Scientist: What surface does this 66-residue minibinder cover on its target, parvalbumin?
The target sequence is: MGESGRAFTHEKCPGLWVFLGAGSKNLIHRQHRPGELFKRFKMSLTSILAADAIESAVKDCQAPESFCYKKFFQLCGLTKKSPQEVKDVFRILDNDGSGFIEEEELKFFLQRFSPGARVLTDKETKAFLSAADDDNDGRIGAEEFQTMVLS
The starting binder is: PSPSEEEEREAMIDWAEDMALITTEYIKMAQAKLAAAGGKSEEIKSNIASLKRILQRILRRIEELQ

In silico complex, binder last:
Amino acid sequence: MGESGRAFTHEKCPGLWVFLGAGSKNLIHRQHRPGELFKRFKMSLTSILAADAIESAVKDCQAPESFCYKKFFQLCGLTKKSPQEVKDVFRILDNDGSGFIEEEELKFFLQRFSPGARVLTDKETKAFLSAADDDNDGRIGAEEFQTMVLS
Amino acid sequence: PSPSEEEEREAMIDWAEDMALITTEYIKMAQAKLAAAGGKSEEIKSNIASLKRILQRILRRIEELQ
């Protein structure tokens, strides 16, 4: 069965539509299925970063407390990208399009690159935020992200 | 708004709706992991709470964009 993403369709997950529909007028009419959404999200990243580089970077930090943001950016190839390409990746990582990545979102960082990846530990998350959060506002903007990647 | 601004707004709504659906799937995965752990993992409970707050921010953003 090459249709695994269909396990999350409206017909098989009715609570999903109720949960989402309460806050969105258009969400109930979307044609995309969860499996297609993960594929679409990954395809956005692989337009900028090589898929095998992403896989290697995530594999390198599978063990808890093994994540280092500098090494991750190097392994996934982001340090070799133009400032605009780095900002494009930032937009992909910015879940709600607010222009910021919040600390609470940051612990799920690896899952943006691989859906099955682990959640960062509290120590890893705080170290990552501390490295990026120059104005100490508890969130990462596009310029802070670019500086962190390319400096 | 200009036509290009309306197109950007619609694209932002589409993106946010996709992220809401993906976040919901992560919540379901985390809830399954919690059940497998006998409901005892405070770390997984905290992650579920975080994911639910993230989802609410996405849904609120969708409302603001409409």
């Amino acid at each position: 069965m090459g249709e695994s993403g269909r396990a999350f369709t409206h017909e098989k997950c009715p609570g999903l539509w109720v949960f989402l529909g309460a806050g969105s007028k258009n969400l109930i009419h979307r044609q995309h299925r969860p499996g297609e959404l993960f594929k679409r999200f990954k395809m956005s990243l692989t337009s900028i970063l090589a898929a095998d580089a992403i896989e290697s970077a995530v594999k390198d930090c599978q063990a808890p407390e093994s994540f280092c943001y500098k090494k991750f950016f190097q392994l996934c190839g982001l340090t070799k990208k133009s400032p605009q390409e780095v900002k494009d990746v930032f937009r992909i990582l910015d879940n709600d399009g607010s222009g910021f990545i919040e600390e609470e979102e940051l612990k799920f960082f690896l899952q943006r690159f691989s859906p099955g990846a682990r959640v960062l530990t509290d120590k890893e998350t705080k170290a990552f935020l501390s490295a990026a959060d120059d104005d100490n506002d508890g969130r990462i903007g596009a310029e802070e992200f670019q500086t962190m990647v390319l400096s | 708004p200009s036509p290009s601004e309306e197109e950007e707004r619609e694209a932002m709504i589409d993106w946010a709706e996709d992220m809401a659906l993906i976040t919901t799937e992560y919540i379901k995965m985390a809830q399954a992991k919690l059940a497998a752990a006998g409901g005892k993992s405070e770390e997984i409970k905290s992650n579920i709470a975080s994911l639910k707050r993230i989802l609410q921010r996405i849904l609120r953003r969708i409302e603001e964009l409409q």

Colleague: Its two helices lie across a hydrophobic patch formed by the target's Leu37, Phe38, Phe41 and Phe108. The target's Arg30 and Arg40 flank the first helix, while its acidic Asp96, Glu104 and Glu105 face the second. All structures here are computed, as is every verdict on whether binding rises, falls or holds.

Scientist: Taking the best design so far as the baseline each time, what does Leu51→Asp do in the binder's second helix?

Colleague: It is predicted to diminish binding. Aspartate still touches the target's Phe108, as leucine does, but a short, negatively charged side chain is probably a poor partner for an aromatic face. Binder Ser50 also loses its hydrogen bond to target Glu104.

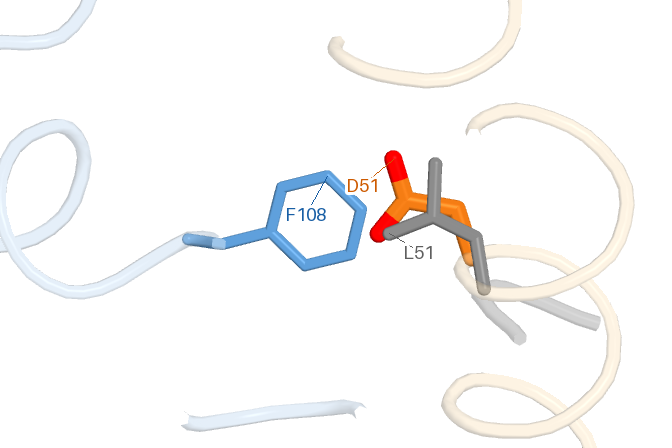
Leu51→Asp beside target Phe108, with the old side chain gray, the new one orange and target residues blue. The close-ups each come from a single predicted structure, whose polar contacts are dashed; some don't hold up in repeat predictions, and the text doesn't count them.

Scientist: What about Glu25→Thr/Arg57→Ser, one substitution in each helix?

Colleague: That variant is inferior by the score. The binder shifts, and position 25 leaves target Pro34 for Leu16. Position 57 trades a salt bridge with target Glu104 for a hydrogen bond to Asp96. Losing a positive charge beside acidic residues may matter, but either substitution could be responsible.

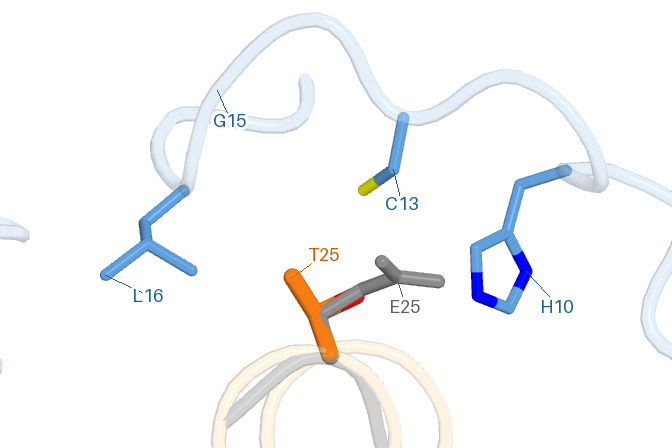
Glu25→Thr near target Cys13 and Leu16, with the old binder laid onto the new pose.

Scientist: And Asp14→Glu, in the first helix?

Colleague: Predicted binding is about the same. The binder repositions, and the longer acid touches target Thr9 instead of pairing with Arg30. That salt bridge seems dispensable on its own.

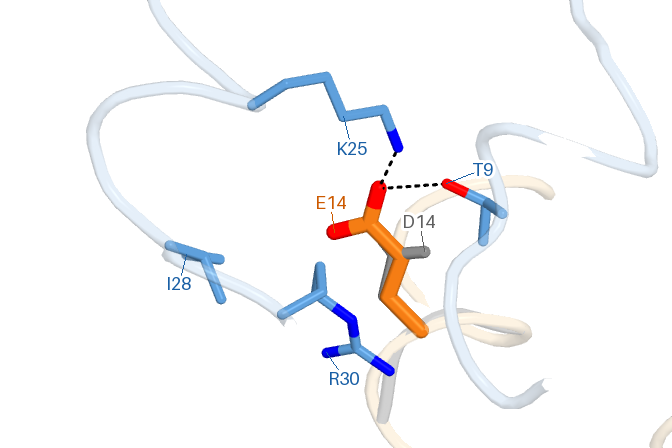
Asp14→Glu near target Thr9 and Arg30, with the old binder laid onto the new pose.

Scientist: How does Glu63→Gln fare, near the binder's C-terminus?

Colleague: It is level with the baseline by the score, although the pose moves. Neither side chain makes lasting contact with the target, which probably explains why the charge matters little.

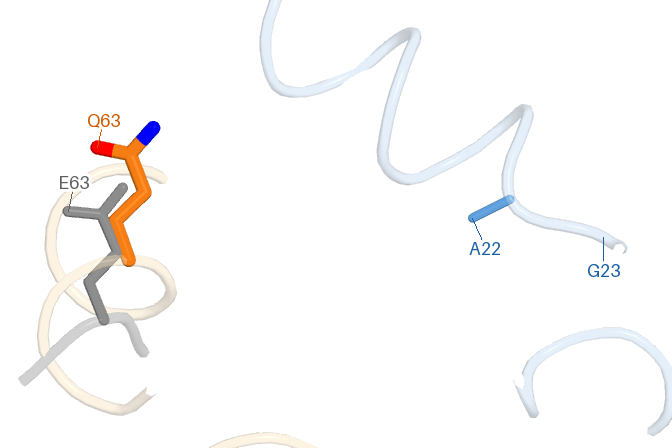
Glu63→Gln with target Ala22 and Gly23.

Scientist: What happens with Trp15→His, in the first helix?

Colleague: It is predicted to boost binding, and His15 joins the baseline. Tryptophan rests against the target's Phe41 and Ile92. Histidine gives up Phe41, keeps Ile92 and hydrogen-bonds to the backbone of target Ile92 and Asp94. A smaller, polar ring appears to suit this spot, where a helix meets a loop and backbone groups are available.

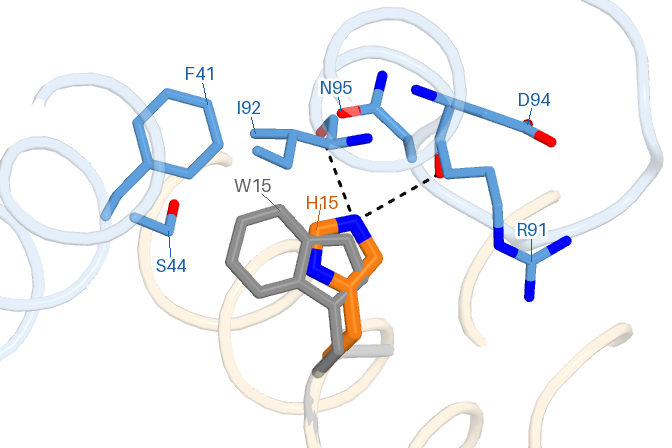
Trp15→His among target Phe41, Ile92 and Asp94.

Scientist: With His15 in place, what about Ile22→Val/Ile54→His?

Colleague: That is expected to hurt a great deal. Ile22 reaches the target's Leu37, Phe38 and Phe41, whereas the shorter valine retains only Phe38. His54 forms hydrogen bonds to target Asn95 and Glu105 but loses isoleucine's contact with Phe108. Both helices give up hydrophobic contact, so this variant cannot apportion the blame.

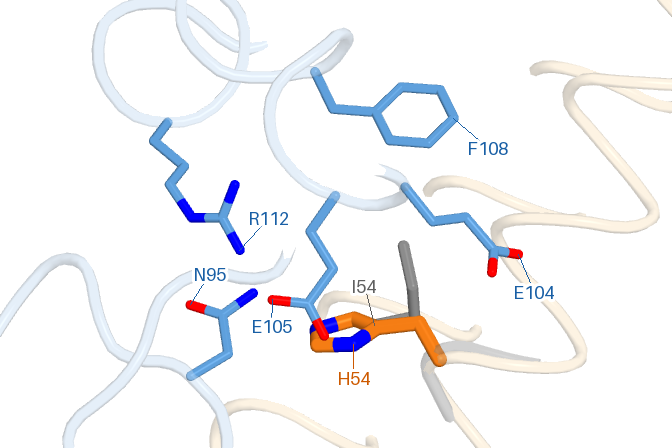
Ile54→His near target Asn95, Glu105 and Phe108.

Scientist: And Ile22→Phe/Leu51→Ile?

Colleague: It is far inferior by the score. Ile51 still meets target Phe108, but Phe22 has no stable contact with the target. The pose changes, and binder Glu25 and Tyr26 both come away from target Phe38. The rigid ring may not fit at position 22, though Ile51 could contribute.

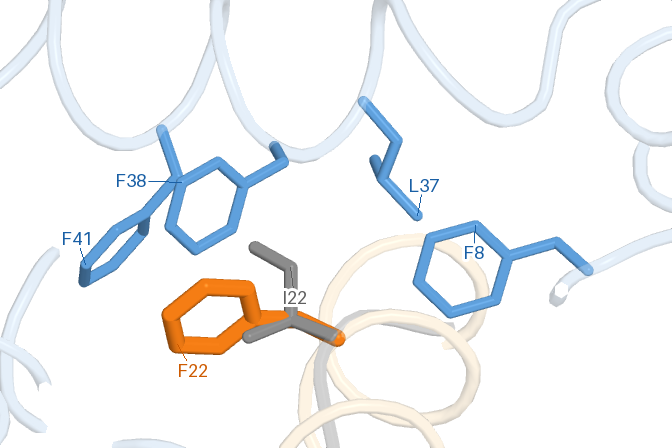
Ile22→Phe with target Leu37, Phe38 and Phe41.

Scientist: What comes of Ala16→Tyr/Leu21→Phe, both in the first helix?

Colleague: The pair is predicted to diminish binding sharply. Alanine only grazes target Asn95, while tyrosine lies along the loop from Asn95 to Gly97. Leu21 touches the target's Leu27, Arg30, Gln31 and Leu37, but phenylalanine keeps only Leu37. The binder moves, and its Asp14, Glu17 and Asp18 all lose their salt bridges to target Arg30. The added bulk plausibly levers the helix out of place.

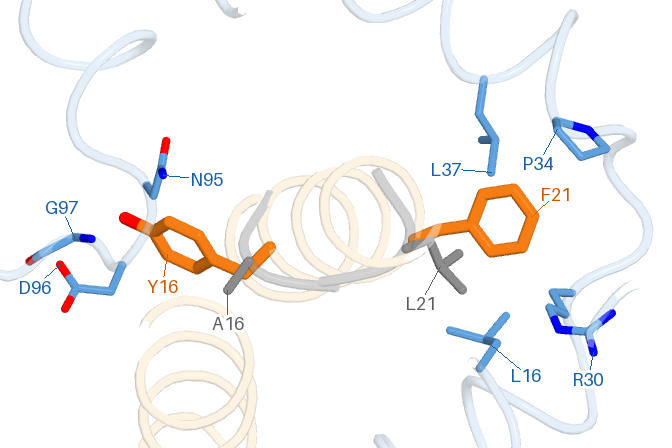
Ala16→Tyr/Leu21→Phe with target Arg30, Leu37 and the Asn95–Gly97 loop.

Scientist: What does Leu51→Val do?

Colleague: It is expected to hurt. Contact with target Phe108 persists, while binder Leu59 loses touch with target Phe19. Valine is shorter and less favorable in a helix than leucine, so, as with aspartate, reach or helix stability may be the issue.

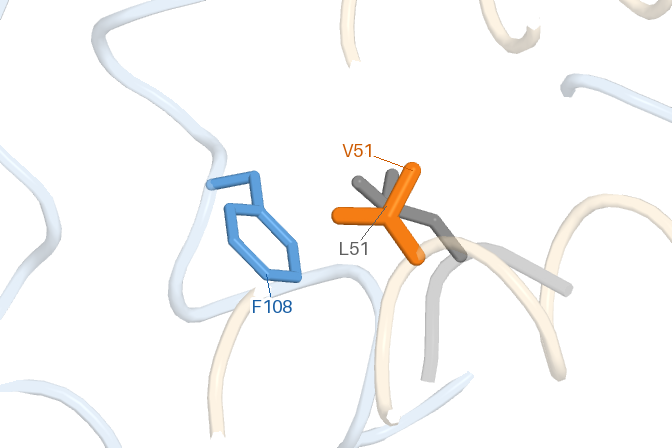
Leu51→Val beside target Phe108.

Scientist: And Met19→Pro, midway along the first helix?

Colleague: By the score, it is greatly inferior. Methionine lies against the target's Phe41 and Asn95, and proline keeps only Asn95. Proline also lacks the backbone hydrogen a helix needs, so it probably strains the helix as well as uncovering Phe41.

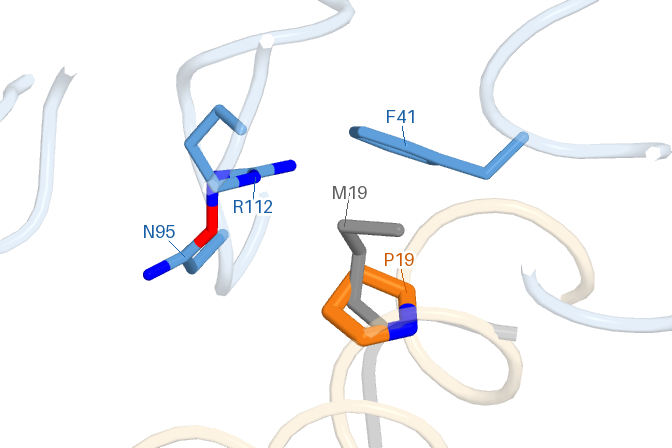
Met19→Pro near target Phe41 and Asn95.

Scientist: How about Ala16→Glu/Glu17→Lys?

Colleague: This variant is predicted to diminish binding. Glu16 hydrogen-bonds to the backbone of target Gly97, but sits against Asp96, another acid. Lys17 touches target Ile28 in place of glutamate's salt bridge to Arg30. As the binder shifts, its Asp14 also loses Arg30, and its Arg61 loses a hydrogen bond to Asp96. Either new charge could be the cause.

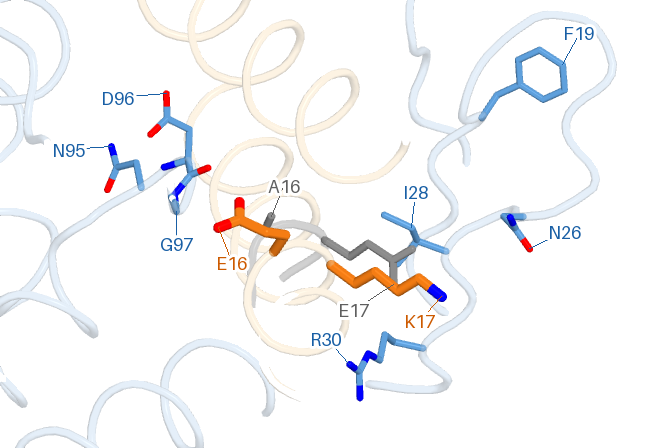
Ala16→Glu/Glu17→Lys with target Ile28, Arg30, Asp96 and Gly97.

Scientist: What about Glu17→Arg/Ser46→Arg?

Colleague: It is expected neither to help nor to hurt. Arg17 gives up the salt bridge and merely brushes target Arg30. In the second helix, Arg46 is as marginal to target Lys107 as serine is. Glu17's salt bridge therefore looks expendable, unless the substitutions offset each other.

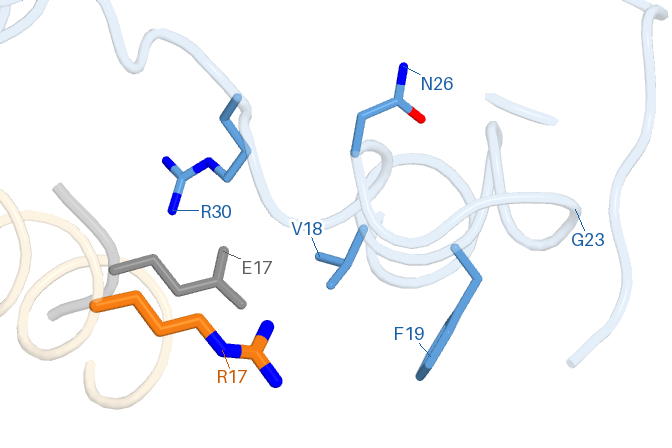
Glu17→Arg near target Asn26 and Arg30.

Scientist: And Ser46→Arg/Ser50→Val?

Colleague: That one is inferior by the score. Arg46 makes no lasting contact. Ser50 hydrogen-bonds to the target's Glu104 and Lys107, while valine touches both but has no hydroxyl to offer. Since Arg46 is tolerated in the previous variant, the lost hydroxyl is the likelier cause.

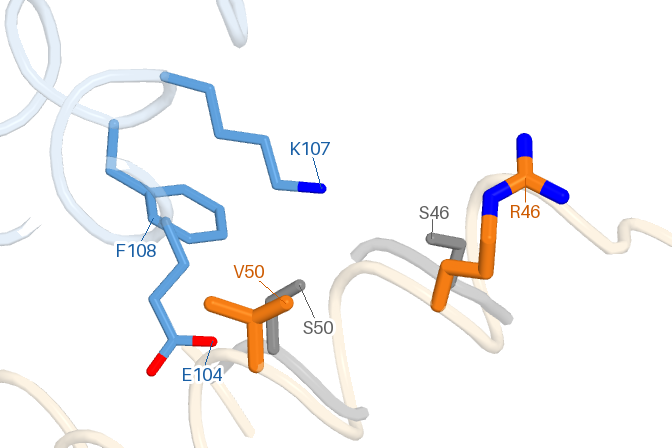
Ser46→Arg/Ser50→Val with target Glu104, Lys107 and Phe108.

Scientist: What does Ile22→Met/Arg57→Lys do?

Colleague: It is predicted to boost binding, and both substitutions enter the baseline. Met22 keeps the target's Leu37, Phe38 and Phe41, perhaps because a flexible chain can mold to them. Binder Asp18 gains contact with Leu37 too. In the outgoing baseline, Arg57 pairs with target Glu105, whereas lysine forms salt bridges with Asp96, Glu102 and Glu105. Neither substitution can take sole credit.

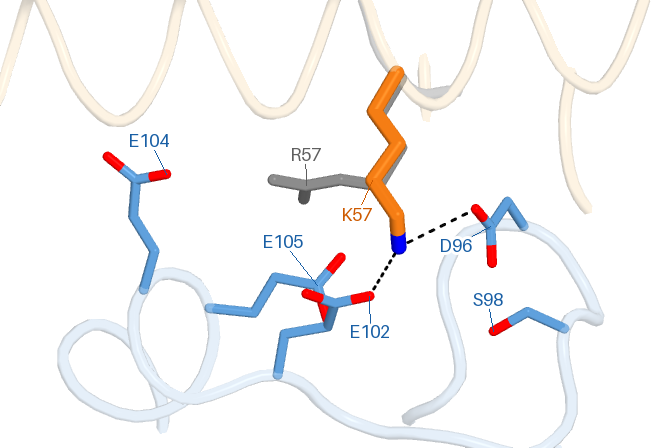
Arg57→Lys among target Asp96, Glu102 and Glu105.

Scientist: From there, what about Ser46→Asp/Ile58→Arg?

Colleague: It is expected to hurt. Position 46 still only skims target Lys107. Arg58 keeps isoleucine's contact with target Asn95 but brings a positive charge close to target Arg112, and that repulsion is a plausible cause. Binder His15 also loses contacts with target Arg91 and Ile92.

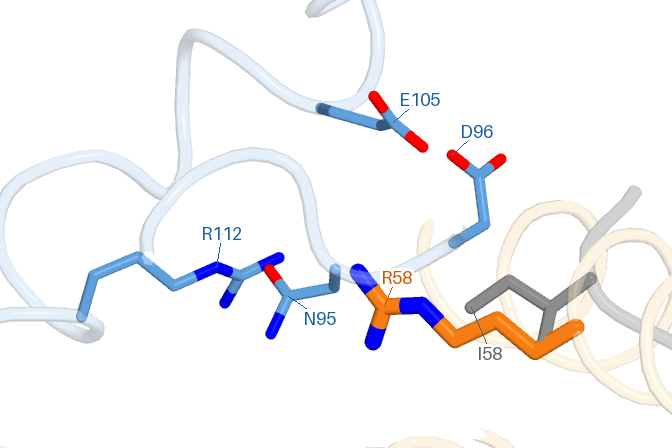
Ile58→Arg near target Asn95 and Arg112.

Scientist: And Leu21→Tyr/Arg61→Ser?

Colleague: The variant is inferior by the score. Ser61 preserves arginine's hydrogen bond to the backbone of target Asp96, though without the positive charge. Tyr21 keeps target Leu37 but leaves Phe8 and Arg30 for His32 and Arg33, hydrogen-bonding to the His32 backbone. The pose again shifts with a ring at position 21, which hints at a poor fit without isolating it.

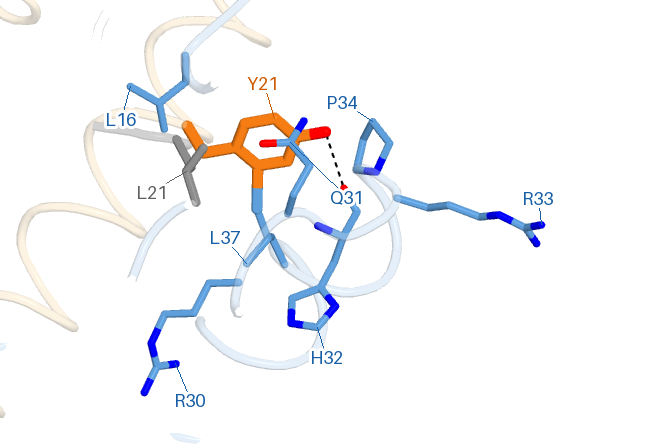
Leu21→Tyr near target Arg30, His32, Arg33 and Leu37.

Scientist: How does Thr24→Ile/Lys57→Arg compare?

Colleague: Predicted binding is essentially unchanged. Threonine hardly reaches target Leu16, while isoleucine rests on target Phe8. Arg57 pairs with target Glu104 and Glu105 instead of Asp96, Glu102 and Glu105. Either positive side chain seems to serve in this acidic cluster, unless Ile24 masks a loss.

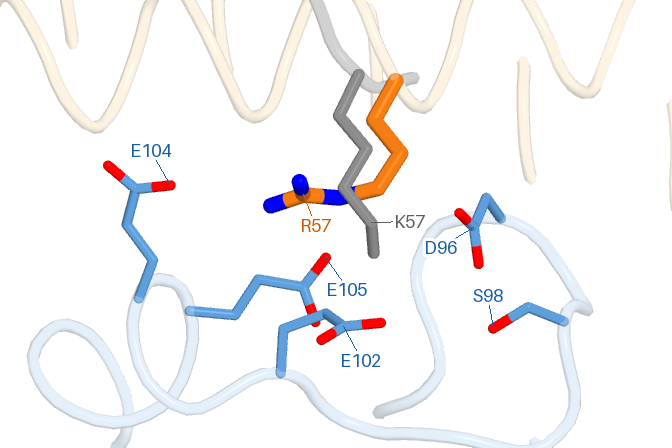
Lys57→Arg among target Asp96, Glu102, Glu104 and Glu105.

Scientist: What does Ile54→His do by itself?

Colleague: It is predicted to diminish binding greatly. The binder shifts, and histidine again bonds to target Asn95 and Glu105 while losing Phe108, and here Glu104 too. This substitution is thus enough for a large drop, suggesting that hydrogen bonds cannot replace hydrophobic cover on Phe108.

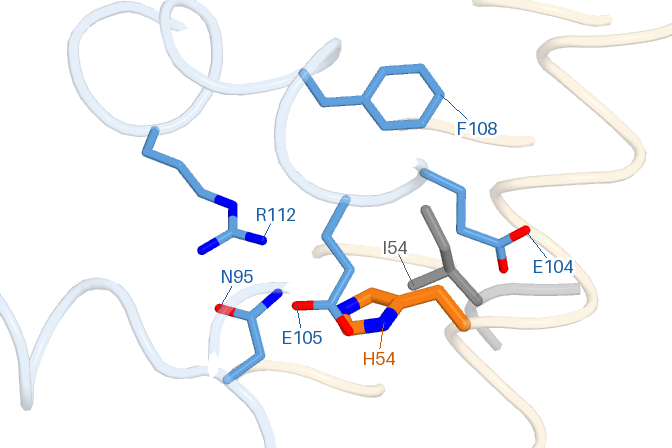
Ile54→His with target Asn95, Glu104, Glu105 and Phe108.

Scientist: And Leu51→Arg/Lys52→Gly?

Colleague: That variant is superior by the score and becomes the baseline. Arg51 keeps the contact with target Phe108 and adds a hydrogen bond to target Gln111. Unlike aspartate or valine, arginine has a long stem that can lie on the ring while its tip reaches a polar partner. Position 52 has no regular target contact as lysine or glycine, so Arg51 is the likelier contributor, although it is not isolated.

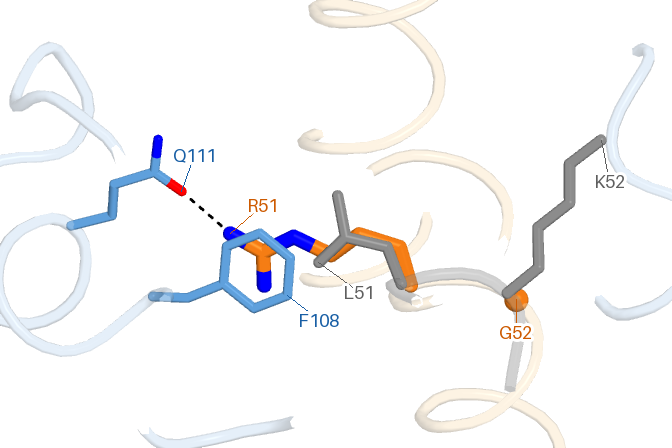
Leu51→Arg/Lys52→Gly with target Phe108 and Gln111.

Scientist: Which design is best overall?

Colleague: The one carrying Trp15→His/Ile22→Met/Leu51→Arg/Lys52→Gly/Arg57→Lys. It is far superior to the start by the score, and its interface is predicted with confidence.
Its sequence is: PSPSEEEEREAMIDHAEDMALMTTEYIKMAQAKLAAAGGKSEEIKSNIASRGRILQKILRRIEELQ

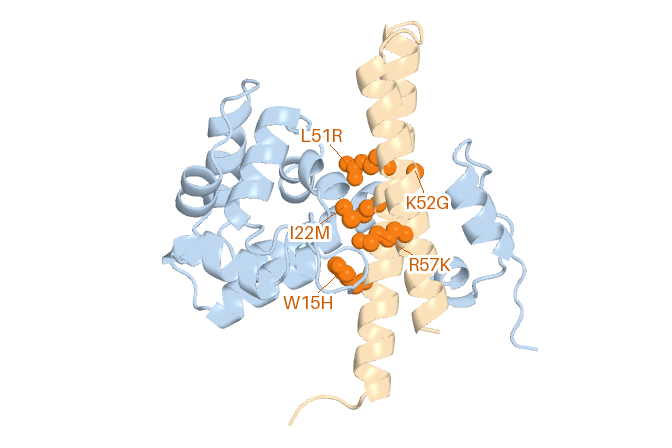
The whole final complex, with the target pale blue, the binder pale orange and side chains that differ from the start as orange spheres.

Scientist: So what does this target want from a binder?

Colleague: The predictions favor hydrophobic cover at the center: binder Met19 on target Phe41, Met22 across Leu37, Phe38 and Phe41, Leu21 on Leu37, and Ile54 on Phe108. Position 51 appears to need a long side chain that lies on Phe108 and can reach Gln111.

Around that core, they favor polar partners: binder His15 for the backbone of target Ile92 and Asp94, a hydroxyl at 50 for Glu104 and Lys107, and a positive charge at 57 for the acidic cluster. The binder's acids at 14, 17 and 18 face target Arg30, though the salt bridge from either 14 or 17 seems expendable.

They disfavor proline at 19, histidine at 54, and aspartate or valine at 51. Less certainly, because these come with other substitutions, they argue against rings at 21 and 22, valine at 22 or 50, and a positive charge at 58 beside target Arg112.